Researcher: The target is a bacterial addiction module antidote protein of the HigA family.

Target sequence: MREVPYPHPGEILLEEYLKPLGLTQYRLAKAIGVPAPRIGEIVAERRSITADTGLRLSRFFGQSPEFWTGLQASYDREMTRDLMADTLAAIVPWSELSKVTPAAKAAAPRAATSGKRSSRS

Starting minibinder sequence: MTPSELFEKAEELSKEGLEKQPDEESELILMMVRRYKEKFEKLLKEGDSEKNKEEKLKLVRKVARTVNFGAHHFESEELKELLEELKEKL

This is the structural model for those sequences.
């Protein structure tokens, strides 16, 4: 268990809201107008929180509209970052790429063939 | 650092994060750390038992996940360093 996962929004929903409030998954689903299996799947970390569900949860708990979808986006980003680590490492940032002039490749052949290098302008 | 010291540091750094960035996620992070810290301290007062070992480890895992969340949310090098120390207790 060396890797510490980023917390899934379903874990946060269950452990930090439902359990402390004594609120069942069924009562939550009924209160926000979604099927009970949807809440169960989110808590089991098998379903993502969509904009629809996130807005309903934010309204119910009195949070900003983006709270739950933000938690989901953070989770998705960090899990994807782990999967893509090598791919991301291979991408050269623009700040580094812009330091290498594209003309470096063209300059070598031109220097070898052209006697006319002194353009004045 | 002992686990108790790690929980104290997590709370301290999360409080500092909330003060600089007072938003709902910062409040959630601090609330989670405090809850896990209180539960951990309660287990310590109940004495040393093999039953408590599993519960203590579970709380260390929970606070580590919360510190990971905070390290990203606050962009905090101190929380990243704390996360690495928490990993060693797991």
């Amino acid at each position: 268990m060396r890797e510490v996962p980023y917390p899934h929004p379903g874990e946060i929903l269950l452990e930090e809201y439902l359990k402390p409030l004594g609120l069942t998954q069924y009562r939550l689903a009924k209160a926000i107008g979604v099927p009970a299996p949807r809440i169960g799947e989110i808590v089991a970390e098998r379903r993502s929180i969509t904009a629809d569900t996130g807005l309903r949860l934010s309204r119910f708990f009195g949070q900003s509209p983006e709270f739950w979808t933000g938690l989901q986006a953070s989770y998705d980003r960090e899990m994807t970052r782990d999967l893509m680590a090598d791919t991301l490492a291979a991408i050269v940032p623009w700040s580094e790429l812009s330091k290498v002039t594209p003309a470096a490749k063209a300059a070598a052949p031109r220097a070898a063939t052209s006697g006319k290098r002194s353009s004045r302008s | 650092m002992t686990p108790s010291e790690l929980f104290e540091k997590a709370e301290e750094l999360s409080k500092e994060g909330l003060e600089k960035q007072p938003d709902e996620e910062s409040e959630l992070i601090l609330m989670m750390v405090r809850r896990y810290k209180e539960k951990f301290e309660k287990l310590l007062k109940e004495g040393d038992s093999e039953k408590n070992k599993e519960e203590k480890l579970k709380l260390v895992r929970k606070v580590a996940r919360t510190v990971n969340f905070g390290a990203h949310h606050f962009e905090s090098e101190e929380l990243k360093e704390l996360l690495e120390e928490l990993k060693e207790k797991l």

Modeller: All structures and binding effects discussed here are predicted, not measured.

Researcher: Might the binder's F69N variant be expected to bind more poorly?

Modeller: Yes, far poorer binding is expected. F69, on binder helix 3, rests against target Y6, P7 and L71. With asparagine there is no reliable model of the complex, but a small polar group probably cannot cover this hydrophobic patch. F69 stays.

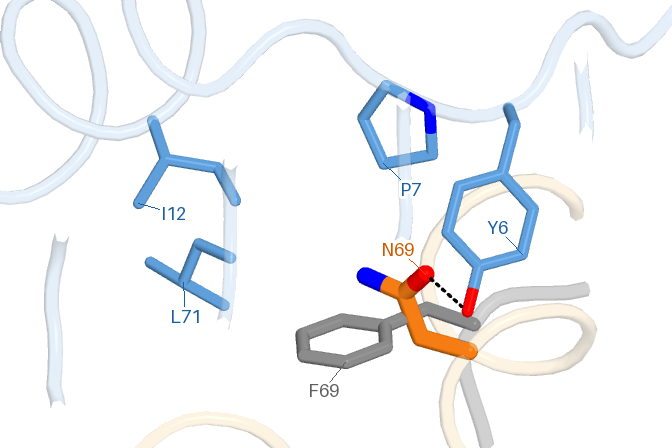
F69N, with the old side chain gray, the new one orange, and target Y6, P7, I12 and L71 blue. Each close-up shows one of several predicted models, with close polar atoms joined by dashes; the text follows the consensus of the predictions, so the two can differ.

Researcher: Does E24S make this a better or a worse binder?

Modeller: A worse one, by prediction. E24, on binder helix 2, contacts target Q63, S64 and F67 and hydrogen-bonds to the backbone and side chain of S64. Serine keeps only the F67 contact, and binder E25 loses target L71. E24 is retained.

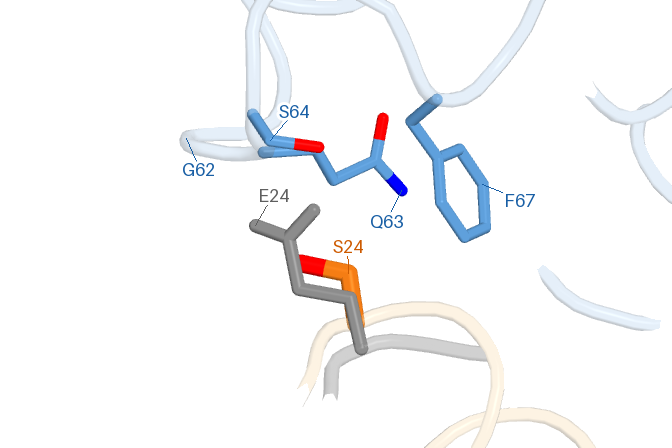
E24S beside target Q63, S64 and F67.

Researcher: Is binding gained or reduced with R65W?

Modeller: Predicted binding is reduced. On helix 3, the arginine lies against target V4 and P5 and forms a salt bridge with E11. Tryptophan instead meets target P7, I12 and L71, while the binder shifts and loses some helix 2 contacts. The new packing apparently cannot repay those losses, so R65 stays.

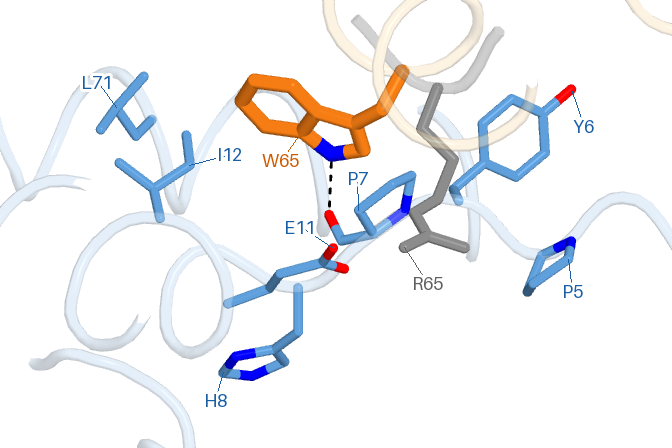
R65W among target P5, P7, E11, I12 and L71.

Researcher: Should E25D bind more poorly?

Modeller: Yes, that is the prediction. Binder E25, on helix 2, leans on target L71. Aspartate has the same charge but hardly reaches that leucine, and binder E24 loses target Q63. The shorter side chain may fit less well, and it is not kept.

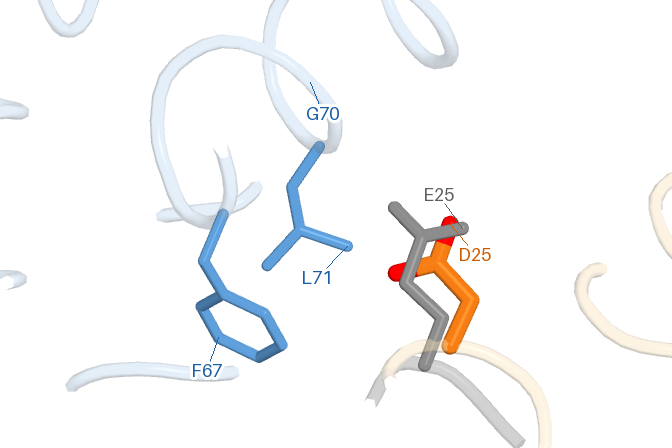
E25D near target F67, G70 and L71.

Researcher: Is the binder better or worse with F69T?

Modeller: It is predicted to be worse. Threonine only grazes target Y6 and P7 and gives up the ring's contact with L71. Like asparagine, it seems too small and polar here. The start remains the best design so far.

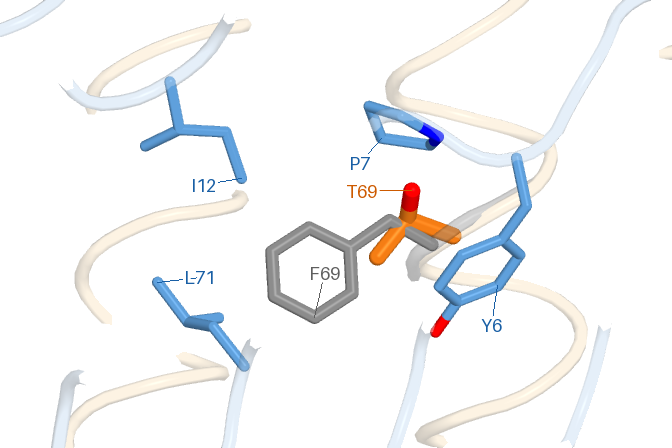
F69T facing target Y6, P7, I12 and L71.

Researcher: Does H72V increase or reduce binding?

Modeller: It increases predicted binding. The histidine, on helix 3, touches target Y6 and E78 and hydrogen-bonds to E78. Valine touches both without that bond, and binder E25 loses target L71. These contacts do not explain the gain, though a compact nonpolar group may sit more comfortably. H72V is carried forward.

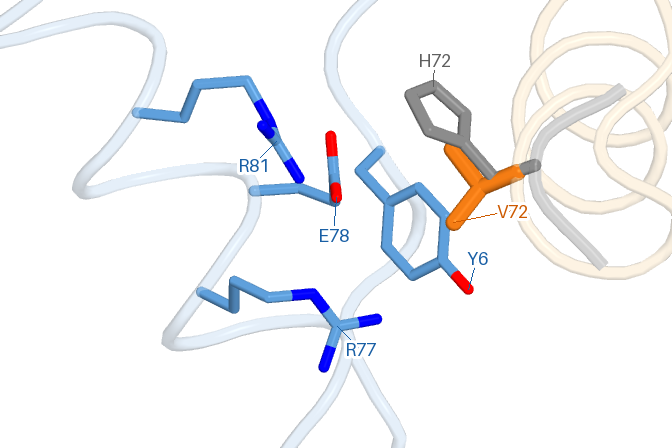
H72V beside target Y6, R77, E78 and R81.

Researcher: Might adding E88M weaken binding?

Modeller: No, similar binding is expected. The glutamate, on helix 4, only brushes target M1. Methionine settles against it, and binder L28 gains contact with target Y17. A probably mobile chain end may offer little grip, and the substitution is left out.

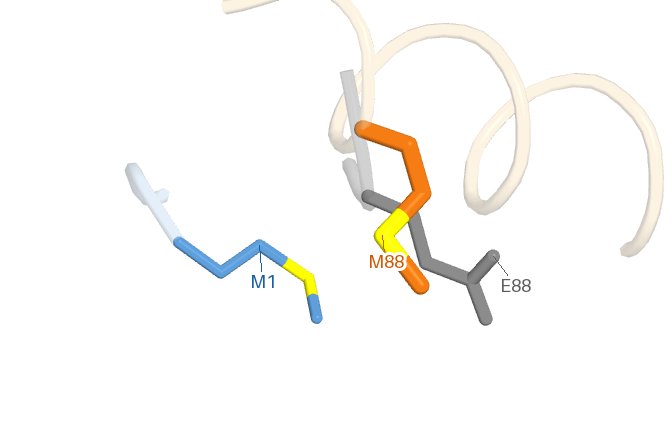
E88M next to target M1.

Researcher: Does V72Y give a better or a worse binder?

Modeller: Worse than the best design so far, by prediction. Tyrosine meets target Y6 and E78 just as valine does, so the contacts give no clear reason. With histidine also trailing valine, the site may prefer a small side chain to a ring. V72 stays.

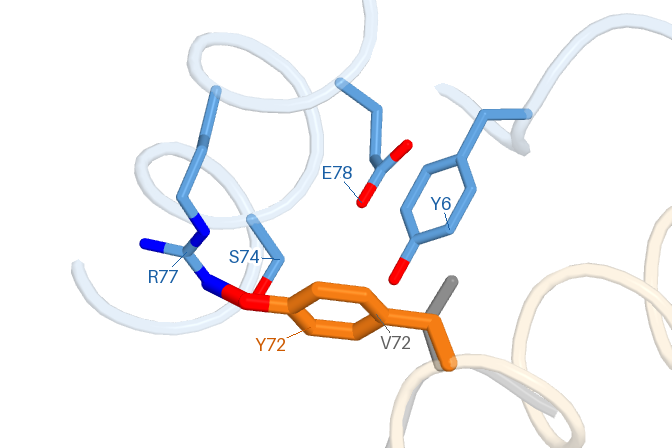
V72Y near target Y6, S74, R77 and E78.

Researcher: With V72 in place, is binding gained or reduced by E24S?

Modeller: Computed binding is reduced again. Serine keeps target F67 but loses Q63 and the hydrogen bonds to S64, while binder L28 trades target E16 for F67. E24 remains.

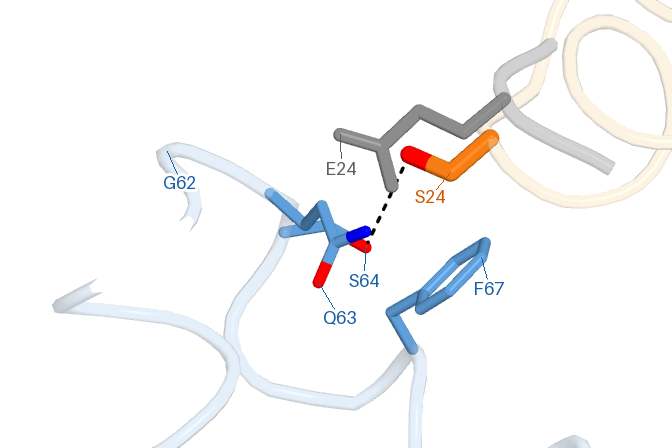
E24S with target G62, Q63, S64 and F67.

Researcher: Would E24Q be expected to bind more poorly?

Modeller: No, predicted binding is similar. Glutamine preserves the hydrogen bonds to target S64 and the packing against Q63 and F67, and adds a bond to the G62 backbone, although binder L28 loses target I12. The negative charge looks dispensable, but without a gain E24 stays.

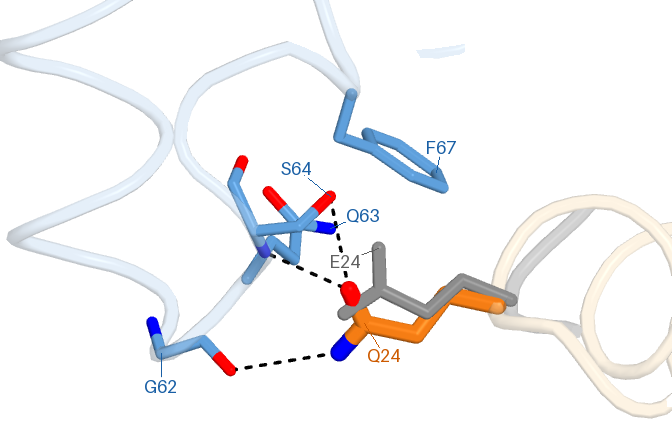
E24Q beside target G62, Q63, S64 and F67.

Researcher: Does N68R turn this into a better or a worse binder?

Modeller: A better binder, as modelled. The asparagine, on helix 3, hydrogen-bonds to the backbone of target V4 and contacts Y6. Arginine does both and also forms salt bridges with target E78 and D82. Its length and positive charge probably suit that acidic pair. N68R joins H72V.

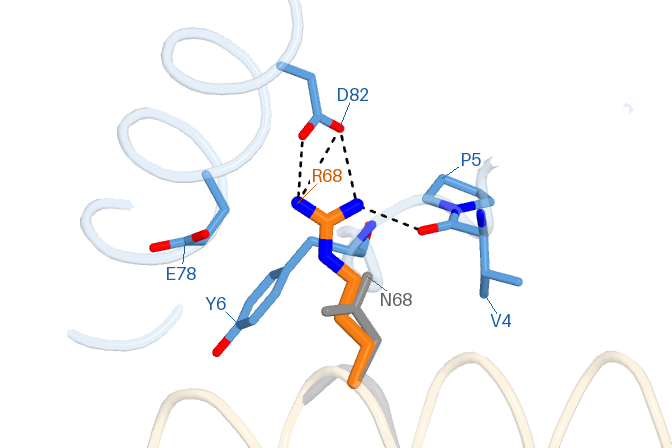
N68R among target V4, Y6, E78 and D82.

Researcher: Is binding gained or reduced with Y36K?

Modeller: A gain is predicted. On helix 2, tyrosine's hydrogen bond to target E16 gives way to a lysine salt bridge. Binder R35 adds a hydrogen bond to that glutamate's backbone, and binder L28 and M32 pick up target L71 and I12, respectively. Charge pairing and closer packing may both contribute. The best design so far now carries Y36K/N68R/H72V.

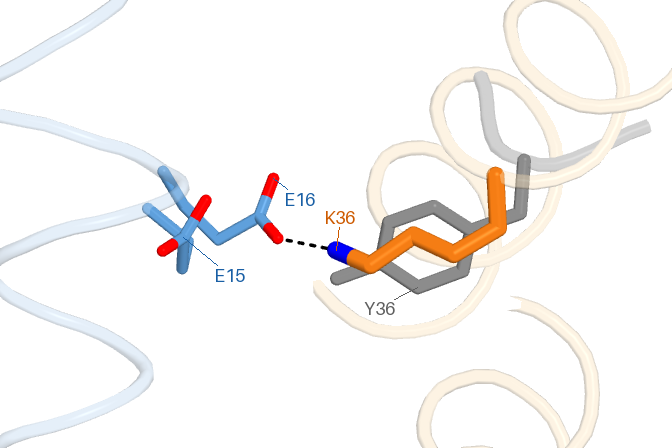
Y36K beside target E15 and E16.

Researcher: Might F69M make that design bind more poorly?

Modeller: No, comparable binding is expected. Methionine keeps the ring's contacts with target Y6 and P7 and exchanges L71 for I12. Binder E25 and L28 gain target L71 and Y17, respectively. Alongside the asparagine and threonine steps, this suggests hydrophobic bulk matters more than aromaticity. F69 is retained.

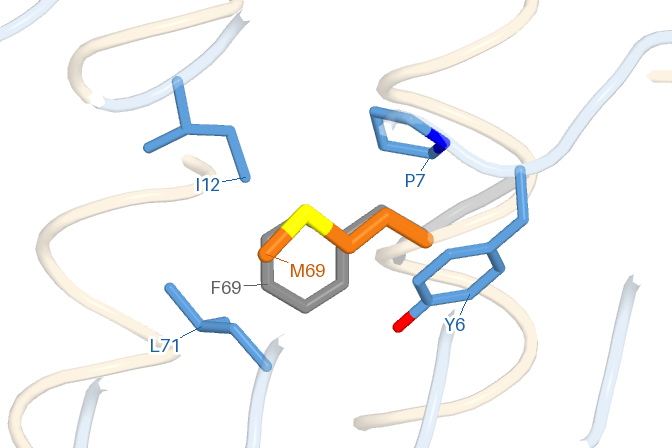
F69M facing target Y6, P7, I12 and L71.

Researcher: Is the binder better or worse with A64F?

Modeller: Neither; it is predicted to stay comparable. The alanine, on helix 3, sits against target V4, which phenylalanine scarcely touches. Binder R65 and K87 lose that valine, while binder R68 gains it and binder L90 engages target R2. These changes may cancel out, and A64 stays.

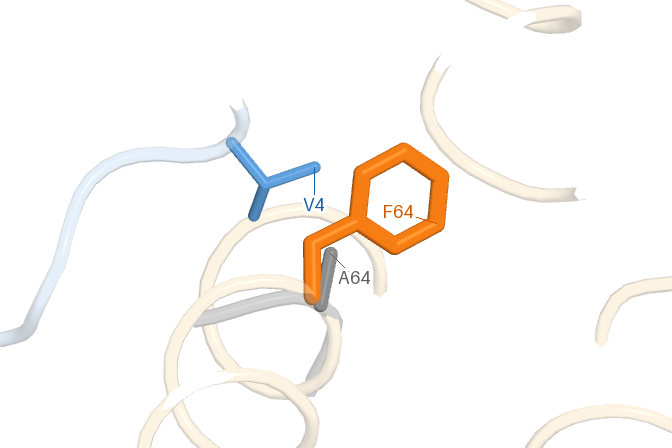
A64F next to target V4.

Researcher: Does K87I increase or reduce binding?

Modeller: Neither; predicted binding is about the same. The lysine, on helix 4, contacts target M1, E3 and V4, forming a salt bridge with E3. Isoleucine keeps only V4, with small contact changes elsewhere. That bridge seems to contribute little, but the substitution is not adopted.

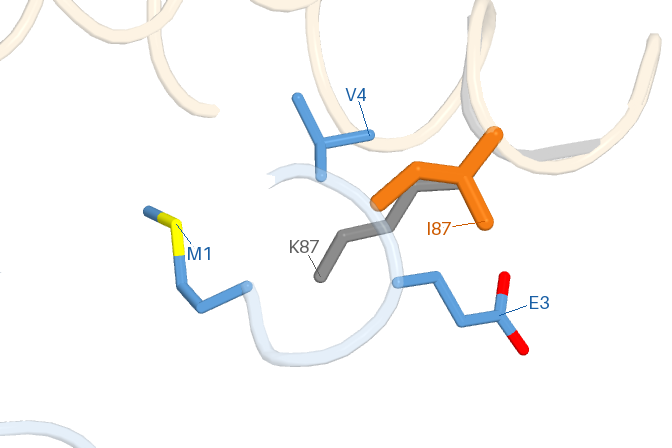
K87I near target M1, E3 and V4.

Researcher: Might E24A be expected to bind more poorly?

Modeller: No, similar binding is expected, and E24 stays. Alanine keeps only target F67, losing Q63 and the S64 hydrogen bonds just as serine does, so those losses alone cannot explain serine's result. Alanine's stronger preference for helices may compensate, though this step also starts from a design with more salt bridges.

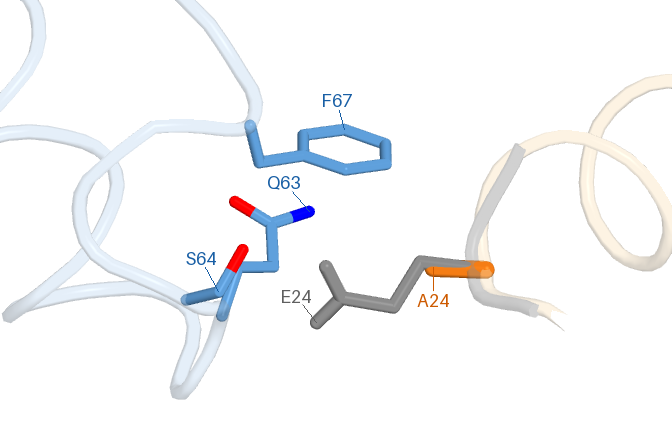
E24A beside target Q63, S64 and F67.

Researcher: Which design is best overall?

Modeller: Y36K/N68R/H72V, which is predicted to bind far better than the start and has a confidently modelled interface. Its sequence is: MTPSELFEKAEELSKEGLEKQPDEESELILMMVRRKKEKFEKLLKEGDSEKNKEEKLKLVRKVARTVRFGAVHFESEELKELLEELKEKL

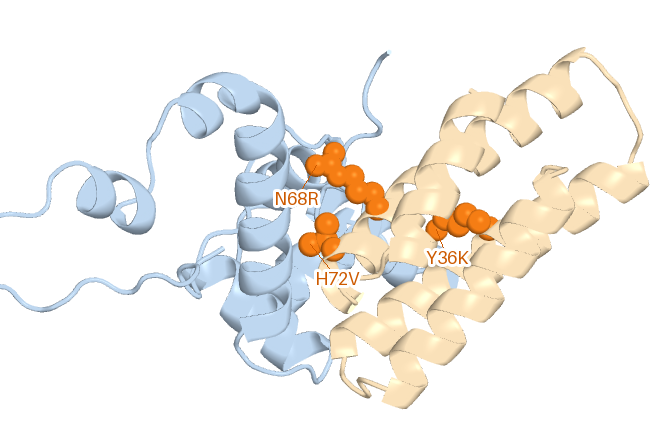
The whole final complex, with the target pale blue, the binder pale orange and the Y36K/N68R/H72V side chains as orange spheres.

Researcher: What does this target want from a binder?

Modeller: The predictions favor hydrophobic packing flanked by positive charges, mainly from binder helices 2 and 3. Binder position 69 needs a large nonpolar side chain, phenylalanine or methionine, over target Y6 and P7, while binder L28 and M32 cover target I12. Long basic side chains meet the acids: binder R35 and K36 pair with target E16, binder R65 with target E11, and binder R68 with target E78 and D82.

Elsewhere on the binder, compact valine is favored at 72, position 24 accepts glutamate, glutamine or alanine, and the substitutions at 64, 87 and 88 make little difference. The predictions argue against small polar residues at 69, histidine or tyrosine at 72, tryptophan at 65, aspartate at 25 and serine at 24.